Q: The target is Pathogenicity locus, with this sequence: MPTTGALRFTAPEREVLLATRGVGPKVVERLEQMGLHTLAALADADARDLLEQGARLSGSSCWKNSPQARAAIQAAIASALAHVDGTR

The starting nanobody is: EVQLVESGGGLVQPGGSLRLSCAASGFTIREADMSWVRQAPGKGLEWIGRIRFFGRRDYNPSLQSLVTISRDNSKNTLYLQMNSLRAEDTATYYCARRRKTLRGEMYYWGQGTTVTVSS

Folding the sequences together gives this model.
């Protein structure tokens, strides 16, 4: 049985994210650290909120100020939204 | 299926306190931004506040000193604590969940619970 502390994207969901330009394993791990583990939840997220939360968890503002991180988060959200909305 | 069920309304005296509940099903409340709104008789909807999935709470500045939003993720339930209630706080109170679609945002509301503040 799964434990309450190990929530991660499923393998198919991870594939959707990793197929997204600019979204690599580090971005996926960061999303999971924030408590996002489904594409449905990610689709509803605001990029600014995720960048702020990611910086808070890391203790550094360097990541949230990166144009590459911002673009990756925006792309991940858009890909999740398109996937979830298109499969409904 | 997503459902939101508010409860805890009723008659309360001015100056009193009340805690409303919103039981959620069909999704995990911890992963969602959740809001409270109210509608006084004959008035439009008034936004009370929200709790973000990561725990930050934002409030209508005019209500900030009177209300507190919280949640219990193990019960999948959202709460609204209201203090120092006044007659103008008489309203039907709704919890709401925001969703994005490719066309924009939509909100799912519950049925509401009615609070009457009267002596």
């Amino acid at each position: 049985m799964p434990t309450t502390g190990a929530l991660r994207f499923t393998a198919p969901e991870r594939e959707v994210l990793l197929a997204t330009r600019g979204v690599g394993p580090k971005v996926v791990e960061r999303l999971e650290q924030m408590g996002l583990h489904t594409l449905a939840a990610l689709a509803d997220a605001d990029a600014r909120d995720l960048l702020e939360q990611g910086a808070r968890l890391s203790g550094s503002s360097c990541w949230k100020n990166s144009p590459q991180a911002r673009a990756a988060i925006q792309a991940a959200i858009a890909s999740a939204l398109a996937h979830v909305d298109g499969t409904r | 299926e997503v459902q939101l069920v508010e409860s805890g309304g009723g008659l309360v005296q001015p100056g009193g306190s009340l805690r409303l509940s919103c039981a959620a099903s069909g999704f995990t409340i911890r992963e969602a931004d959740m809001s409270w709104v109210r509608q006084a008789p004959g008035k439009g909807l008034e936004w009370i506040g929200r709790i973000r999935f990561f725990g930050r709470r934002d409030y209508n500045p005019s209500l900030q000193s009177l209300v507190t939003i919280s949640r219990d993720n193990s019960k999948n339930t959202l709460y609204l604590q209201m203090n120092s209630l006044r007659a103008e706080d008489t309203a039907t109170y709704y919890c709401a969940r925001r969703r994005k679609t490719l066309r924009g945002e939509m909100y799912y509301w519950g049925q509401g619970t009615t609070v009457t503040v009267s002596s």

A: All structures and outcomes here are predictions, with no affinity measurements behind them.

Q: The first trial is p.Arg99Asp in the binder's CDR3, numbering sequentially along each chain. What happens?

A: The starting design has no reliable pose, so Arg99 has no assignable partners. The substitution is a predicted loss. The variant cannot be placed either, leaving no contacts to explain the result. The starting design remains the template, the best design so far.

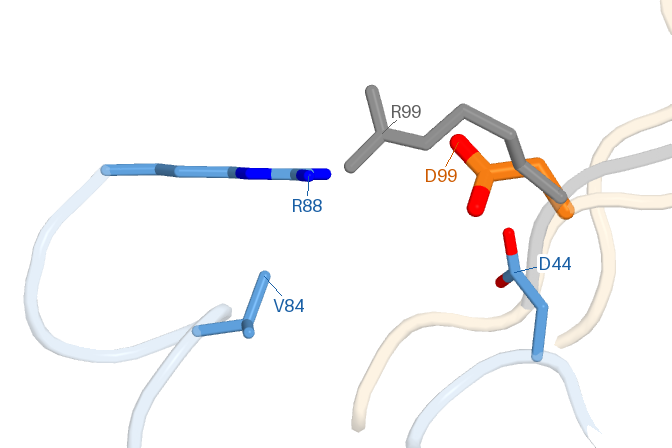
The p.Arg99Asp site, with the old side chain gray, the new one orange, and target Asp44, Val84 and Arg88 blue. Throughout, dashed lines are the polar contacts of just the one model drawn; the text goes by what most predictions agree on, which may be fewer bonds.

Q: What about p.Phe53Met in CDR2?

A: Phe53 likewise has no trustworthy contacts. This is a predicted gain, and Met53 enters the template. The binder now settles with Met53 against target Leu36 and Ala45, perhaps because a flexible hydrophobic chain fits these loop residues better than a rigid ring.

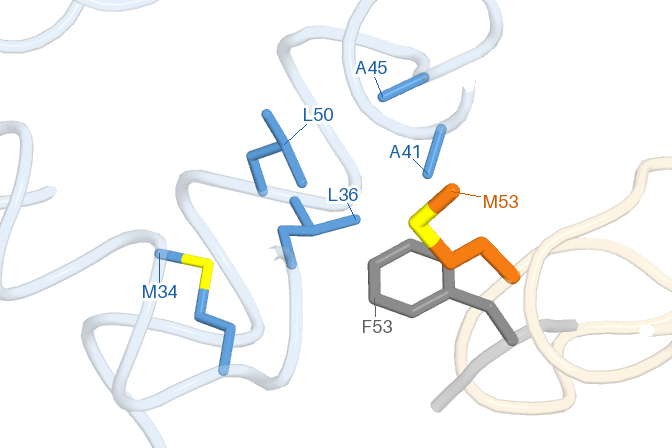
The p.Phe53Met site, with target Leu36 and Ala45.

Q: And p.Lys100Val in CDR3?

A: Lys100 hydrogen-bonds to the backbone of target Ala43 and Ala45, and lies against target Asp44, bonding to it through its own backbone. The predicted loss is large. No dependable pose remains, probably because short, nonpolar valine cannot replace lysine's side-chain hydrogen bonds.

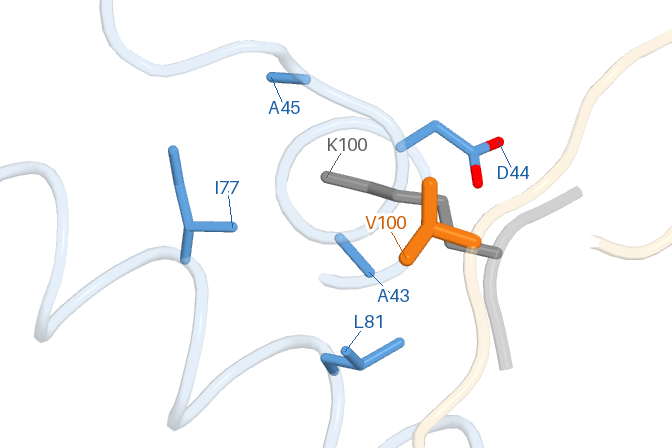
The p.Lys100Val site, with target Ala43, Asp44 and Ala45.

Q: How does p.Arg56Gly in CDR2 fare?

A: Arg56 forms salt bridges with target Asp49 and Glu52. Removing it brings a predicted gain, so Gly56 is carried forward. Glycine makes no lasting contact, but binder Arg98 and Lys100 gain salt bridges to target Asp46, and Arg98 hydrogen-bonds to the target's Asp44 backbone. Releasing CDR2 may let CDR3 seat better.

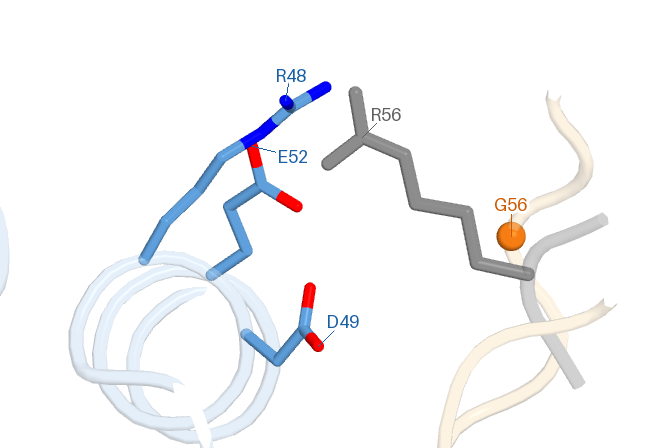
The p.Arg56Gly site, with target Asp49 and Glu52.

Q: What does p.Met53Val do?

A: Met53 rests on target Leu36 and Ala45. A predicted loss follows. Valine touches target Ala41 and Asp44 instead, while binder Phe54 leaves target Gln53 and binder Arg98 loses its backbone bond. Binder Lys100 regains its bond to target Ala43, but the shorter, branched chain seems to shift the fit unfavorably.

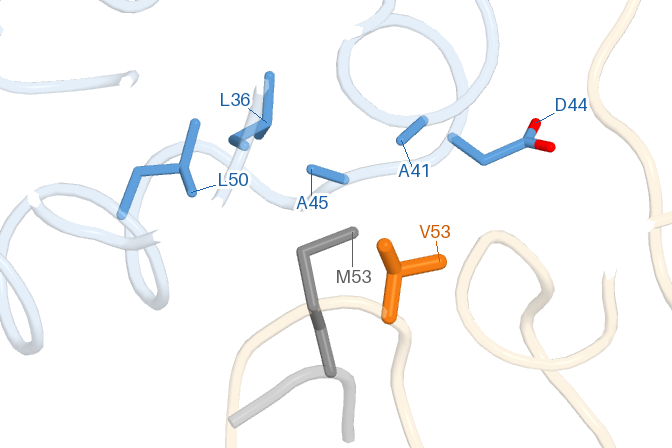
The p.Met53Val site, with target Leu36, Ala41, Asp44 and Ala45.

Q: And p.Leu102Arg in CDR3?

A: Leu102 lies against Leu81 and Asp85 on a target helix. The prediction is essentially unchanged, and the template keeps leucine. Arginine touches target Ala82 and Asp85 without forming a salt bridge, apparently an even trade.

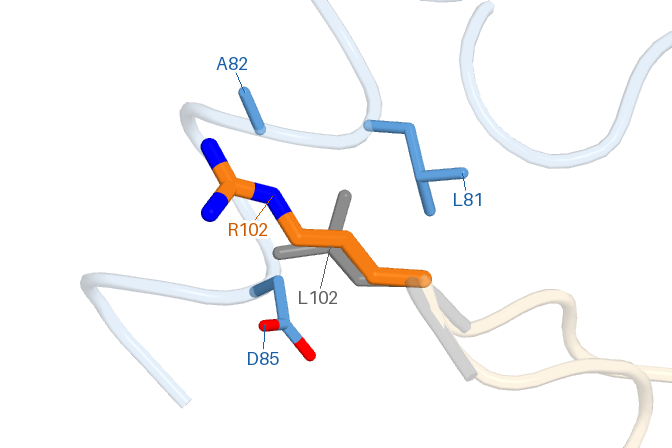
The p.Leu102Arg site, with target Leu81, Ala82 and Asp85.

Q: What if p.Met53Phe restores the original residue, now alongside Gly56?

A: Met53 spans target Leu36 and Ala45, and the reversal gives a predicted loss. The ring keeps only Leu36, and binder Arg98 loses its bond to the target's Asp44 backbone. This again suggests that shape matters beyond hydrophobicity.

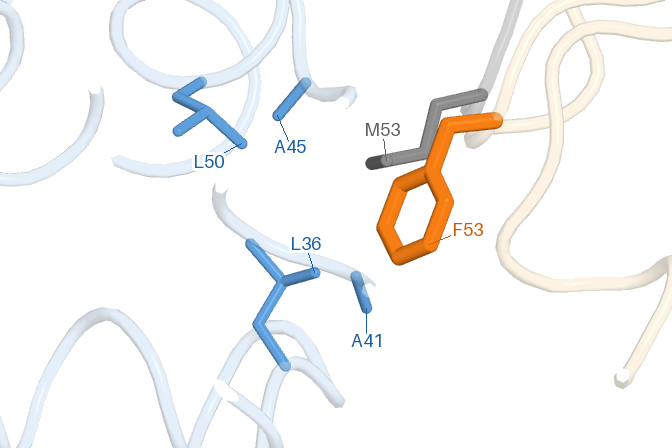
The p.Met53Phe site, with target Leu36 and Ala45.

Q: What comes of p.Arg98Pro in CDR3?

A: Arg98 bonds to the backbone of target Asp44 and pairs with target Asp46. The trial ends in a predicted loss. Proline only grazes Asp44, and binder Lys100 also loses its bridge to Asp46. Besides removing a charge, proline may constrain the loop.

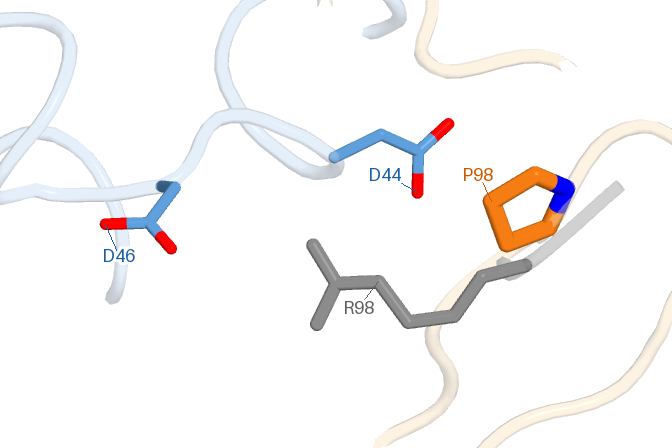
The p.Arg98Pro site, with target Asp44 and Asp46.

Q: How about p.Phe54Leu in CDR2?

A: Phe54 nestles among target Met34, Leu36, Asp49, Leu50 and Gln53. Leucine produces a predicted loss. It retains only Asp49 and Gln53, and binder Lys100 loses its salt bridge. The smaller side chain seems unable to reach the hydrophobic part of the patch.

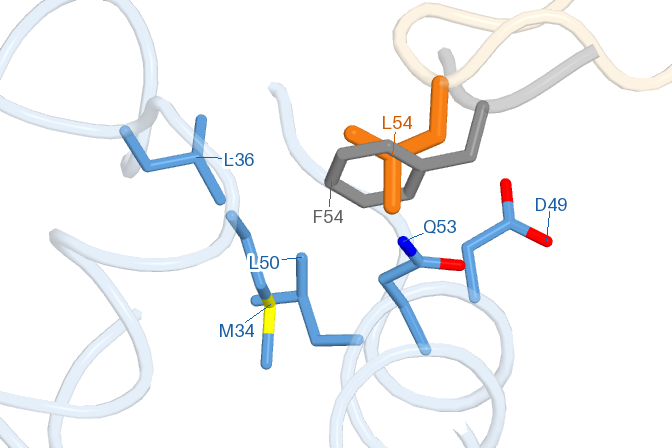
The p.Phe54Leu site, with target Met34, Leu36, Asp49, Leu50 and Gln53.

Q: And p.Arg30His in CDR1?

A: Arg30 hydrogen-bonds to the backbone of target Gly35. The predicted result is about level, so Arg30 stays. Histidine finds no steady partner, and binder Met53 slips off target Leu36. The contacts do not explain why this costs so little.

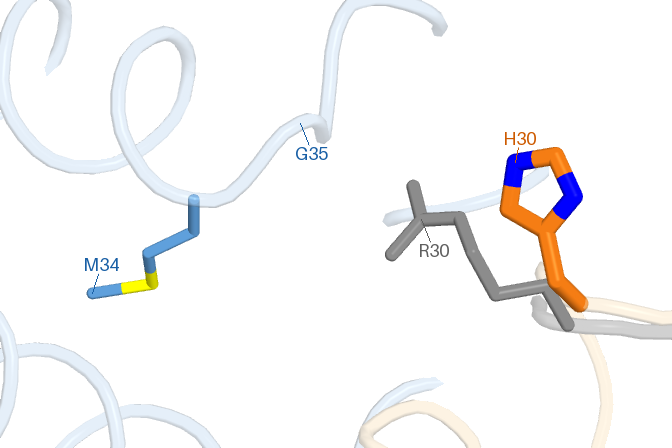
The p.Arg30His site, with target Met34 and Gly35.

Q: What happens with p.Arg99His?

A: Arg99 only brushes target Asp44 in this template. Neither gain nor loss is predicted, and the template stands. Histidine brushes Asp44 too, suggesting that a full positive charge is dispensable here, although a negative one was unfavorable in the starting design.

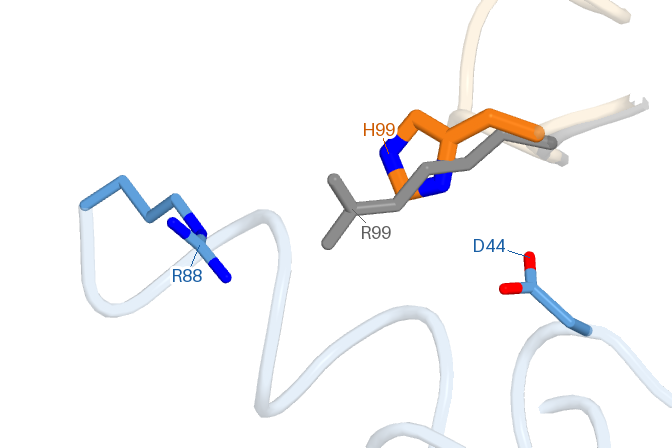
The p.Arg99His site, with target Asp44 and Arg88.

Q: And with p.Phe54Thr?

A: The Phe54 ring covers target Met34, Leu36 and Leu50, along with Asp49 and Gln53. The result is a predicted loss. Like leucine, threonine keeps only the latter two, and binder Lys100 loses its bridge to target Asp46. Threonine is probably too small and polar for this surface.

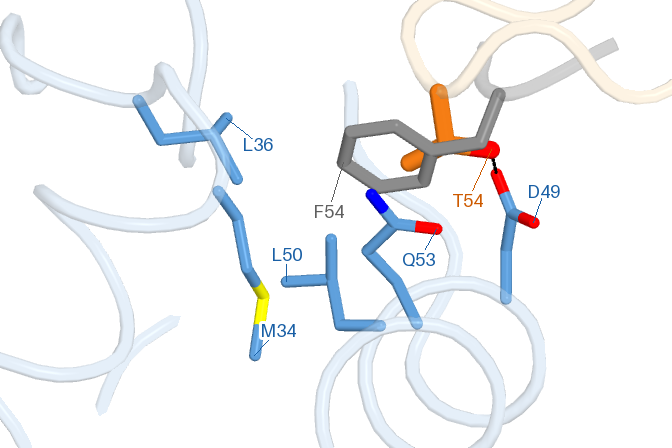
The p.Phe54Thr site, with target Met34, Leu36, Asp49, Leu50 and Gln53.

Q: What does p.Arg50Asn in CDR2 do?

A: Arg50 sits near target Arg48, a like charge. Replacing it is nevertheless a predicted loss. Asparagine holds no contact, and although binder Lys100 adds hydrogen bonds to target Ala43 and Arg88, binder Arg98 loses its links to target Asp44 and Asp46. That rearrangement may outweigh any relief from repulsion.

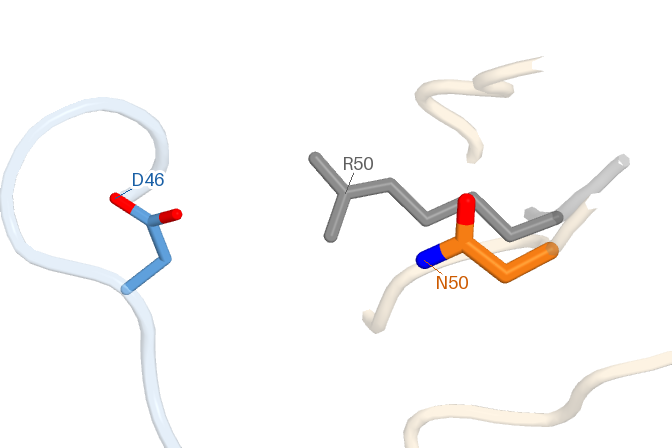
The p.Arg50Asn site, with target Asp46.

Q: How does p.Phe54Tyr fare?

A: Phe54 contacts target Met34, Leu36, Asp49, Leu50 and Gln53. Adding a hydroxyl leads to a predicted loss. Tyrosine hydrogen-bonds to the Met34 backbone but gives up Leu36 and Asp49, and binder Lys100 loses its salt bridge. Accommodating the hydroxyl may displace the ring.

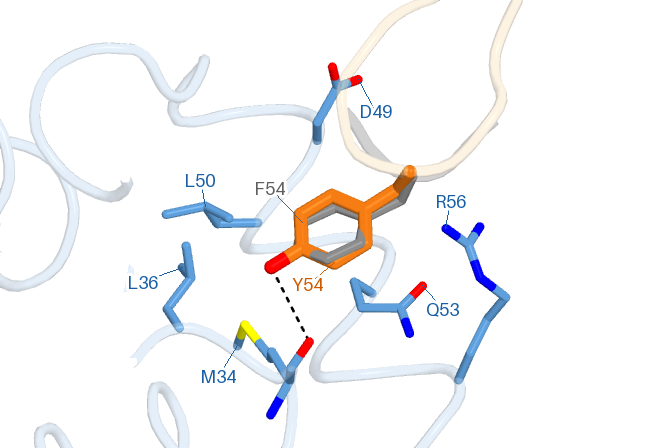
The p.Phe54Tyr site, with target Met34, Leu36, Leu50 and Gln53.

Q: What about p.Lys100Thr?

A: Lys100 now engages target Asp44, the Ala45 backbone and, through a salt bridge, Asp46. A large loss is predicted. As with valine, the binder can no longer be placed reliably, so a short polar group apparently cannot stand in for lysine's reach and charge.

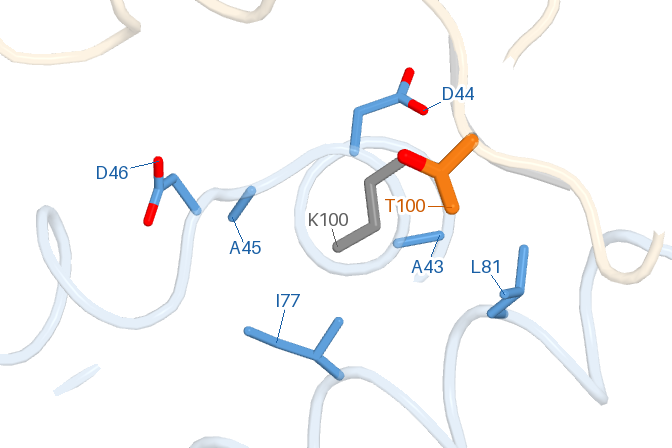
The p.Lys100Thr site, with target Asp44, Ala45 and Asp46.

Q: And p.Met53Tyr?

A: Met53 sits against target Leu36 and Ala45. Tyrosine brings a predicted loss and leaves the pose uncertain. There are no new contacts to interpret, though a poorly fitting ring would agree with the phenylalanine results.

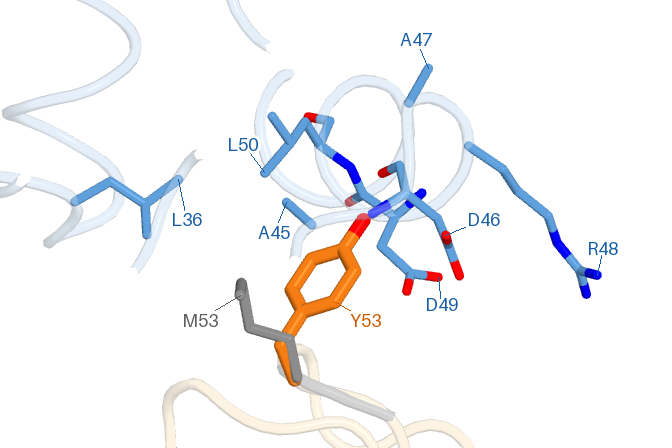
The p.Met53Tyr variant laid onto the template's pose, with target Leu36, Ala45 and Asp49.

Q: What follows from p.Arg52Trp in CDR2?

A: Arg52 lies against target Asp49 and forms a salt bridge with it, close to the target's positive Arg48. This substitution is a predicted loss. Tryptophan leans on target Asp46 and Asp49, and the backbones of binder Met53 and Phe54 gain bonds to Asp49. However, binder Arg98 loses its hydrogen bond and salt bridge, and the new contacts probably cannot repay the missing charge pairs.

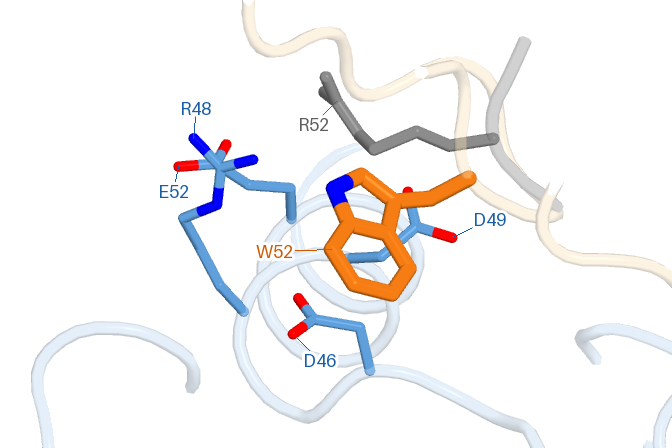
The p.Arg52Trp site, with target Asp46, Arg48 and Asp49.

Q: How about p.Glu31Leu in CDR1?

A: Glu31 touches target Ala41. The predicted gain is large, and Leu31 joins the template. Leucine rests on target Leu36, which binder Met53 and Phe54 also contact. It plausibly extends that hydrophobic cluster while removing a negative charge near an acidic surface, though the trial cannot separate these effects.

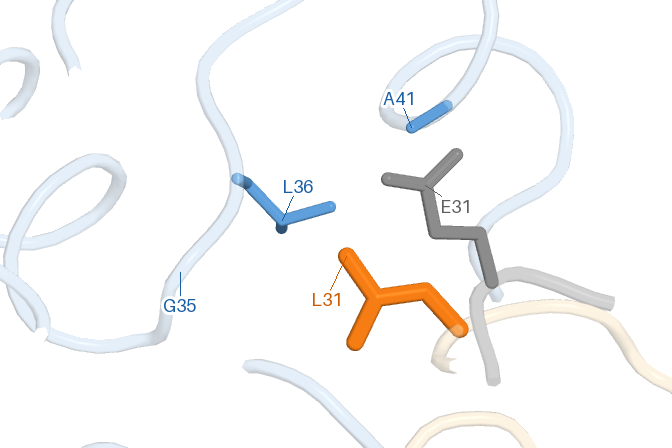
The p.Glu31Leu site, with target Gly35, Leu36 and Ala41.

Q: Which design is best overall?

A: The one carrying p.Glu31Leu + p.Phe53Met + p.Arg56Gly. It shows a large predicted gain over the start, with moderate confidence in its modelled interface.

Its sequence is: EVQLVESGGGLVQPGGSLRLSCAASGFTIRLADMSWVRQAPGKGLEWIGRIRMFGGRDYNPSLQSLVTISRDNSKNTLYLQMNSLRAEDTATYYCARRRKTLRGEMYYWGQGTTVTVSS

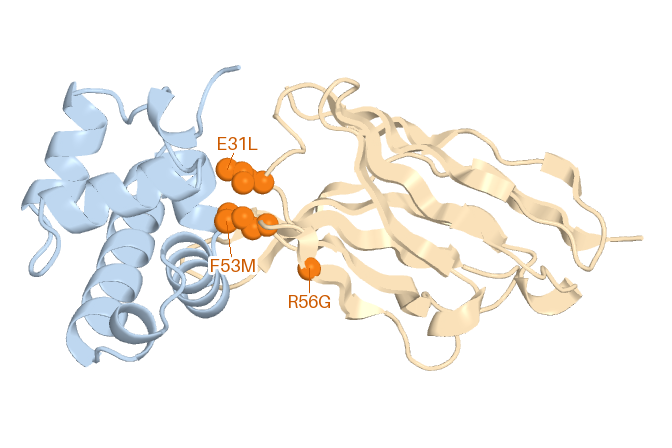
The whole final complex, with the target pale blue, the binder pale orange and the substituted side chains as orange spheres.

Q: What does this target want from a binder?

A: The predictions favor hydrophobic cover around target Leu36, supplied by binder Leu31, flexible Met53 and the plain aromatic ring of Phe54. They also favor long, positive side chains facing target Asp44, Asp46 and Asp49. Binder Lys100 is the most sensitive of those tested, supported by Arg98 and Arg52, while binder Arg97 and Arg99 pair with target Asp44 in the final model. Not every salt bridge helps, since glycine is preferred to arginine at binder position 56.

Binder positions 30 and 99 tolerate histidine, and 102 tolerates arginine. The predictions disfavor shortening Lys100, valine or rings at 53, smaller or hydroxyl-bearing residues at 54, and the tested neutral replacements for Arg50, Arg52 and Arg98. They also argue against acidic residues at 31 and 99.